# Fitting a nanobody to a charged helical surface

The target, an ABM domain-containing protein from Streptosporangiales, presents helices on which acidic, basic and nonpolar side chains lie close together. A binder that covers such a surface displaces water from charged groups and has to repay that cost with contacts of its own.

Target sequence: MYAVVRHYRTTPGAVEAMISAVDDEFADRVPQQVGAVLYSAVDTGDGTAITITVYEDEAAAVRSESTVGELQRDLGERFGVKETSAHRGQVVISRASEAIVRPVHARA

Starting nanobody: EVQLVESGGGLVQPGGSLRLSCAASGFTSDEHLAGWFRQAPGQEREFVAWIPIFKPRTYYSDSAKGRFTISRDNAKNTVYLQMNSLKPEDTGVYFCAKFIRAPGTRKSTISWGQGTQVTVSS

All structures and effects on binding described here come from computation, not from experiment. Each step mutates the baseline, meaning the best nanobody so far, and is compared with it. Residues belong to the nanobody unless assigned to the target.

## The CDR2 aromatics

Q: Step 1 puts valine in place of Trp50 and glutamate in place of Tyr59. Trp50 rests against target Arg78 and Phe79, hydrogen-bonding to the former's backbone. Tyr59 covers target Ser20, Ala21 and Asp24, hydrogen-bonding to the last. What happens?

A: Predicted affinity decreases sharply, and no reliable bound structure emerges. Valine probably leaves a gap, while glutamate may repel target Asp24.

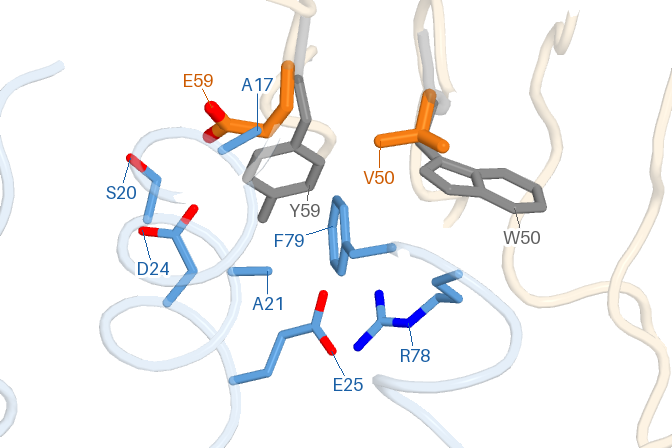
Valine in place of Trp50 and glutamate in place of Tyr59 (old gray, new orange), with target residues including Asp24, Arg78 and Phe79 in blue. The close-ups each come from a single predicted structure, whose polar contacts are dashed; the discussion ignores those that don't recur across predictions.

## CDR3 and its neighboring loops

Q: What follows from glycine in place of Phe99, which lies against target Asp74, Glu77 and Arg78, plus leucine in place of Ile110, which grazes target Glu77?

A: This CDR3 pair is predicted to diminish binding greatly, leaving the complex uncertain. Glycine removes the packing ring and may loosen the loop.

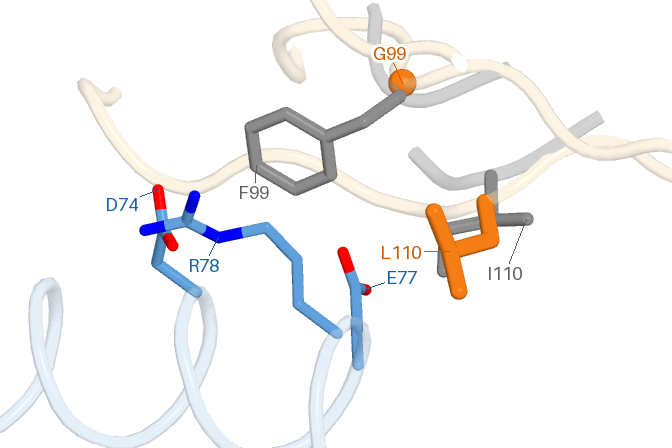
Glycine in place of Phe99 and leucine in place of Ile110, beside target Asp74, Glu77 and Arg78.

Q: Step 3 puts aspartate in place of His32 in CDR1 and proline in place of Ala102 in CDR3. Neither original residue steadily touches the target. How does it fare?

A: Predicted affinity decreases steeply, with no dependable docking. Contacts do not explain this, though proline could distort CDR3.

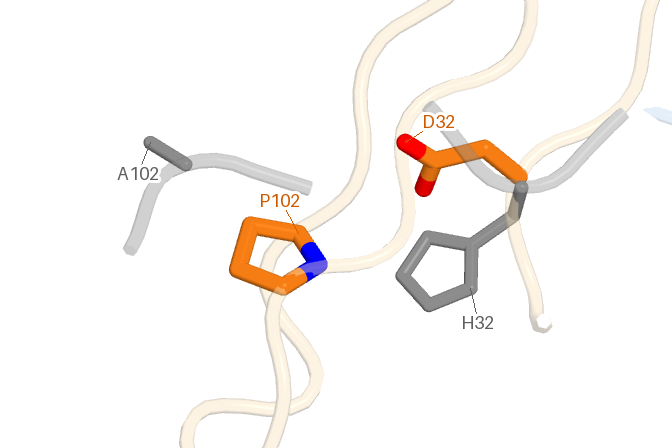
Aspartate in place of His32 and proline in place of Ala102, with no target residue near enough to show.

Q: What about asparagine in place of Arg106, which packs and forms a salt bridge with target Glu70, and arginine in place of Ser108, which brushes target Glu77?

A: The step is predicted to diminish binding severely, and its contacts are unclear. Asparagine probably gives up the salt bridge without offering anything in return.

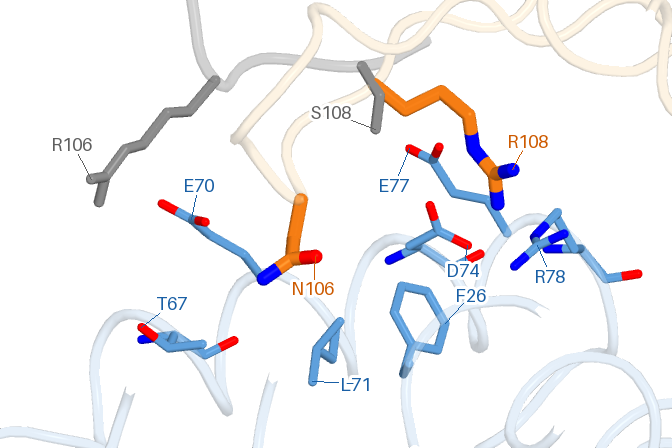
Asparagine in place of Arg106 and arginine in place of Ser108, near target Glu70, Asp74 and Glu77.

## Around the target's acidic residues

Q: In CDR2, Arg57 packs and pairs with target Asp24 and hydrogen-bonds to target Ser20 and the backbone of target Arg107. What comes of lysine in place of Arg57, with asparagine in place of Ser108 near target Glu77?

A: Predicted affinity decreases, and the nanobody's placement is uncertain. Lysine keeps the charge, so the cause is not evident.

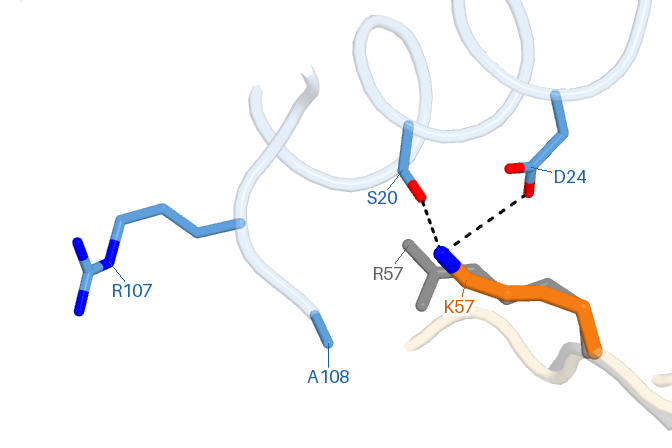
Lysine in place of Arg57, near target Ser20, Asp24 and Arg107.

Q: Step 6 puts leucine in place of Phe99, against target Asp74, Glu77 and Arg78, and lysine in place of Arg101, which forms a salt bridge with target Asp74. What is the effect?

A: There is a large decrease in predicted affinity, with no trustworthy complex. Lysine may not reproduce arginine's reach and hydrogen bonding, but neither mutation is isolated.

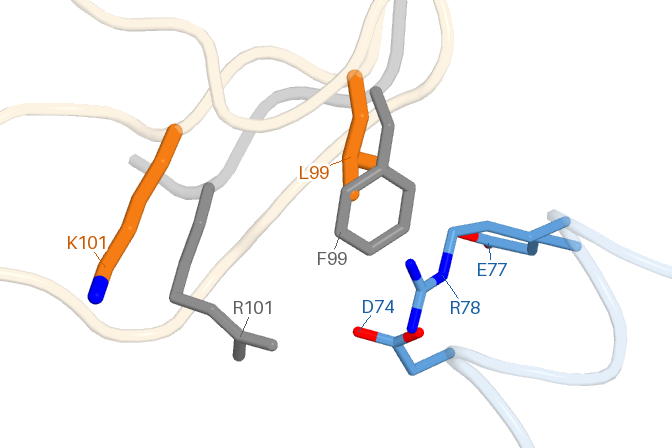
Leucine in place of Phe99 and lysine in place of Arg101, beside target Asp74, Glu77 and Arg78.

Q: How does the design respond to glutamine in place of Tyr59, over target Ser20, Ala21 and Asp24, and threonine in place of Ser108, by target Glu77?

A: Predicted affinity decreases greatly, and the binding mode is unresolved. Glutamine can hydrogen-bond but probably cannot replace the ring's flat packing surface.

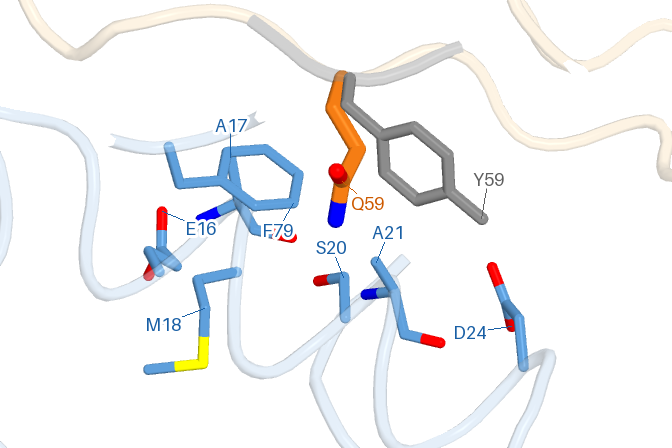
Glutamine in place of Tyr59, near target Ser20, Ala21 and Asp24.

Q: Step 8 has asparagine in place of Arg57, the partner of target Asp24, and arginine in place of Ser108, next to target Glu77. What results?

A: The pair is predicted to diminish binding strongly and yields no clear complex. The short, neutral amide cannot keep the salt bridge, and arginine may crowd CDR3.

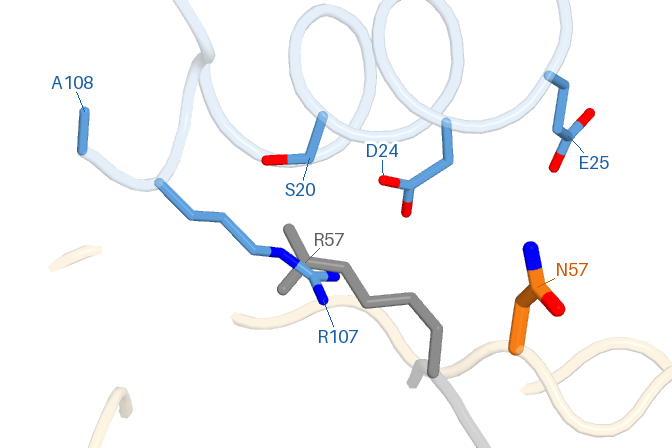
Asparagine in place of Arg57, near target Ser20, Asp24 and Glu25.

Q: What happens with glutamine in place of Arg106, paired with target Glu70, and leucine in place of Ile110, skimming target Glu77?

A: Predicted affinity decreases markedly, without a reliable structure. As with asparagine, an uncompensated loss of the salt bridge is plausible.

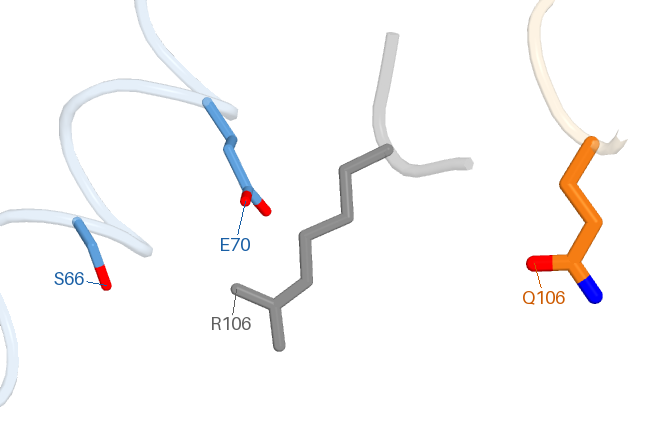
Glutamine in place of Arg106, near target Ser66 and Glu70.

Q: Step 10 combines glutamine in place of Tyr59, hydrogen-bonded to target Asp24, with asparagine in place of Arg101, paired with target Asp74. How does it compare?

A: It is predicted to diminish binding substantially, and docking is uncertain. The mutations probably weaken the hold on two separate stretches of helix.

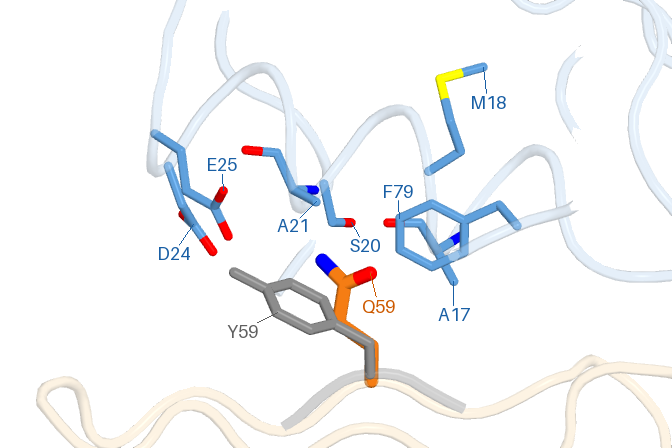
Glutamine in place of Tyr59, with target Ser20, Ala21, Asp24 and Phe79.

Q: What about aspartate in place of His32, which has no lasting target contact, and phenylalanine in place of Arg106, the partner of target Glu70?

A: Predicted affinity increases greatly, and both mutations enter the baseline. Phe106 nestles among target Phe26, Val30, Thr67, Glu70 and Leu71, while Asp32 makes no steady contact. Elsewhere, Glu31 pairs with target Arg29, Phe37 meets target Arg78 and Arg101 meets target Phe26, although Arg57 and Phe99 shed some contacts. Burying a ring in this largely nonpolar patch likely outweighs the lost salt bridge, but Asp32 may also contribute.

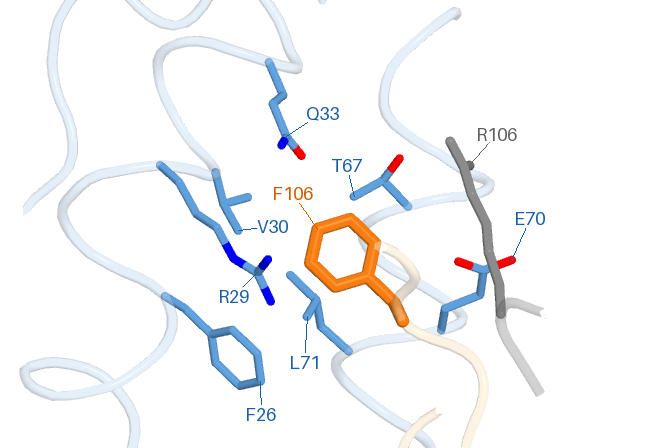
Phenylalanine in place of Arg106, among target Phe26, Val30, Thr67, Glu70 and Leu71.

Q: Step 12 puts lysine in place of Arg57, now holding only its salt bridge to target Asp24, and serine in place of Thr109, which grazes target Glu77 from CDR3. What follows?

A: Predicted affinity is about unchanged, and the baseline stays. Lys57 pairs and packs with target Asp24 and hydrogen-bonds to target Ser20, suggesting that either positive residue can serve in this background.

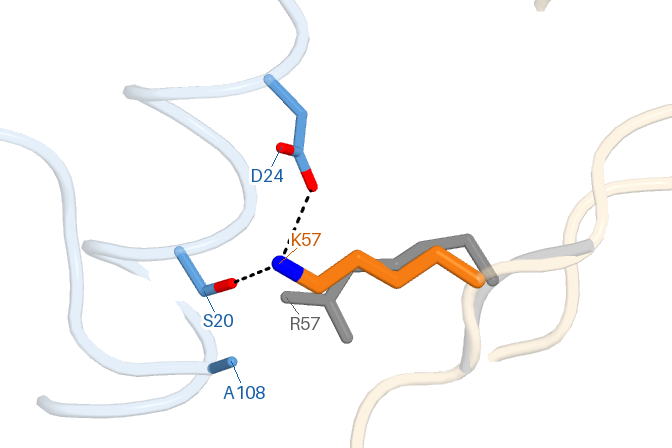
Lysine in place of Arg57, beside target Ser20 and Asp24.

## Across the helical face

Q: What comes of glutamine in place of Leu33, a CDR1 residue against target Arg78, and serine in place of Phe99, now against target Asp74 and Arg78?

A: The step is predicted to diminish binding. Both new residues make only glancing contact, and despite gains in CDR3, Trp50 loses its hydrogen bond and its contact with target Phe79, while Phe47 leaves target Ala14. Thinner packing around target Arg78 may loosen this region.

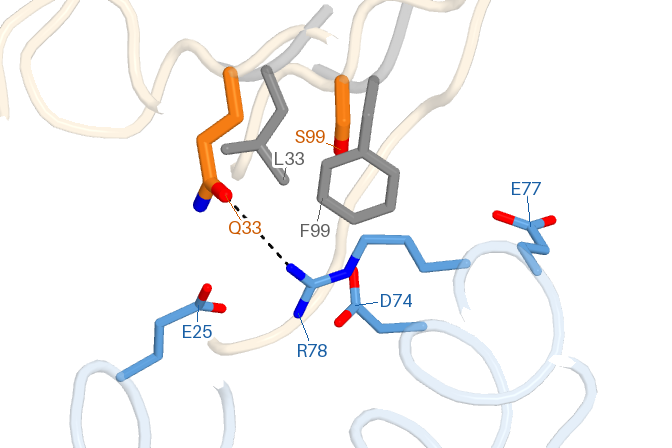
Glutamine in place of Leu33 and serine in place of Phe99, near target Glu25, Asp74 and Arg78.

Q: Step 14 puts tyrosine in place of Trp50, against target Arg78 and Phe79, and aspartate in place of Phe106, in the nonpolar patch. What is the outcome?

A: Predicted affinity decreases drastically, with no credible complex. A carboxylate is probably costly to bury beside target Leu71 and Glu70, and tyrosine may miss tryptophan's hydrogen bond.

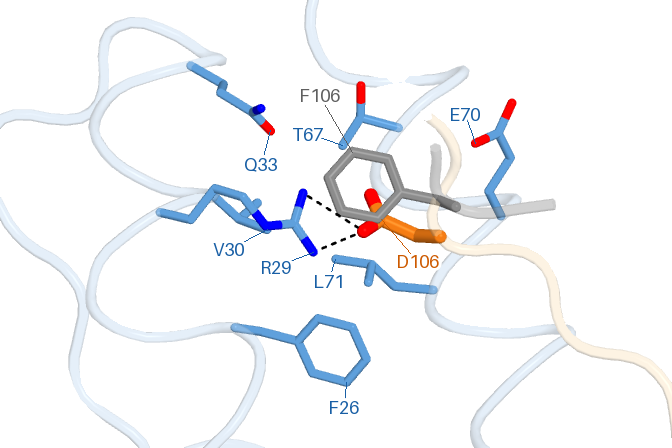
Aspartate in place of Phe106, among target Phe26, Val30, Glu70 and Leu71.

Q: How about lysine in place of Arg57, paired with target Asp24, plus leucine in place of Phe99, touching target Asp74 and Arg78?

A: Predicted affinity holds roughly steady, so the baseline is kept. Lys57 retains the salt bridge and hydrogen-bonds to target Ser20, and Leu99 still meets target Arg78. This hints that Asn108 and Lys101 were the trouble in steps 5 and 6, although the baseline differed there.

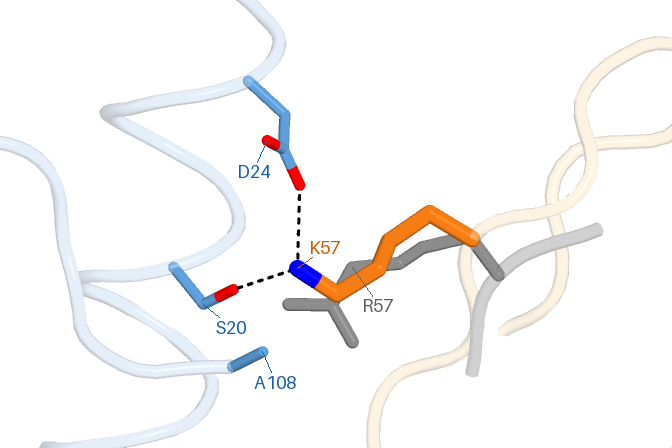
Lysine in place of Arg57, with target Ser20, Asp24 and Ala108.

Q: Tyr59 covers target Ser20 and Ala21 and hydrogen-bonds to target Asp24. Arg101 now bridges target Glu25 and Asp74 and touches target Phe26. What happens with lysine in place of Tyr59 and tyrosine in place of Arg101?

A: Together they are predicted to diminish binding heavily, leaving no settled structure. Losing the ring at one position and the charge at the other could each be responsible.

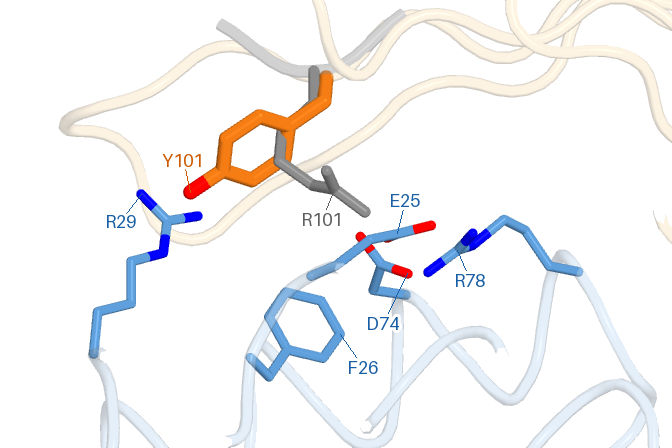
Tyrosine in place of Arg101, near target Glu25, Phe26 and Asp74.

Q: Step 17 puts arginine in place of Phe99, against target Asp74 and Arg78, and tryptophan in place of Phe106, in the nonpolar patch. How does it fare?

A: It is predicted to boost binding and becomes the baseline. Arg99 forms a salt bridge with target Asp74, despite the like charge of target Arg78 nearby. Trp106 spans target Phe26, Arg29, Val30, Gln33, Thr67 and Leu71, hydrogen-bonding to that glutamine. Ser108 gains a hydrogen bond to target Asp74, while Arg101 releases target Glu25. The wider ring and the new charge pair may both help.

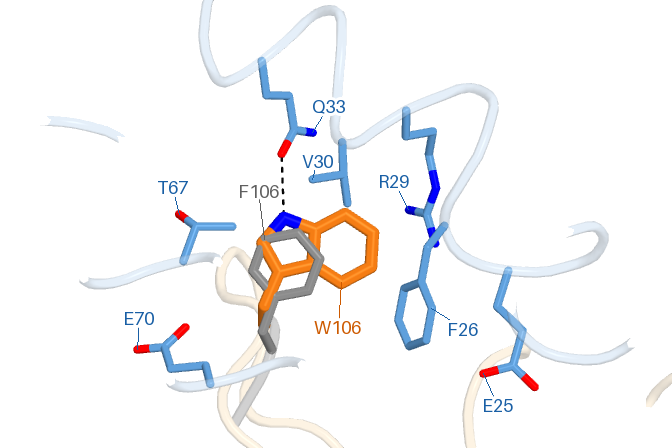
Tryptophan in place of Phe106, among target Phe26, Arg29, Val30 and Gln33.

Q: What follows from glutamine in place of Trp50, against target Arg78 and Phe79, and isoleucine in place of Trp106, across the nonpolar patch?

A: Predicted affinity barely moves, and the baseline stands. Gln50 preserves tryptophan's contacts and adds a hydrogen bond to target Arg78. Ile106 reaches only target Glu70 and Leu71, but Arg101 regains target Glu25. Polar gains may offset the reduced packing.

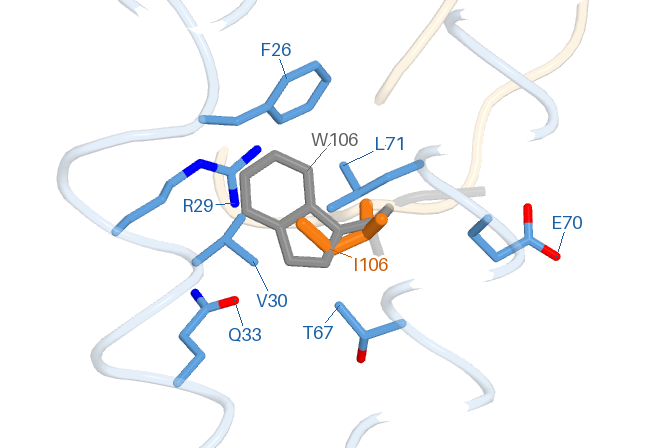
Isoleucine in place of Trp106, near target Phe26, Glu70 and Leu71.

## The whole interface

The best design comes from step 17 and carries Asp32, Arg99 and Trp106. Its predicted affinity is far above the start's, and its interface is modelled with confidence.

Final nanobody: EVQLVESGGGLVQPGGSLRLSCAASGFTSDEDLAGWFRQAPGQEREFVAWIPIFKPRTYYSDSAKGRFTISRDNAKNTVYLQMNSLKPEDTGVYFCAKRIRAPGTWKSTISWGQGTQVTVSS

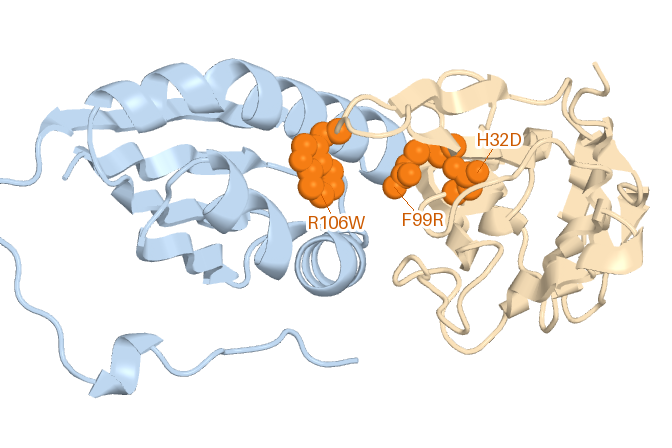
The final complex, with the target pale blue, the nanobody pale orange and side chains that differ from the start as orange spheres.

The predictions favor a hydrophobic residue at position 106, facing the patch around target Phe26, Val30 and Leu71. Tryptophan and phenylalanine both suit it, and isoleucine is tolerated alongside Gln50. They also favor positive charges opposite the target's aspartates: arginine or lysine at 57 for target Asp24, and arginine at 101 for target Asp74. Position 99 can join that pairing with arginine, or pack against target Arg78 with phenylalanine or leucine.

Favored designs keep Tyr59 over target Ser20 and Ala21, and surround target Arg78 and Phe79 with Leu33, framework Phe37 and Phe47, and a residue at 50 that both packs and hydrogen-bonds.

Disfavored designs carry amides or aspartate at 106, tiny residues at 99, valine or tyrosine at 50, asparagine at 57, proline at 102, or replacements for Tyr59, Arg101, Ser108 or Ile110. Because the mutations come in pairs, each single-position preference remains an inference.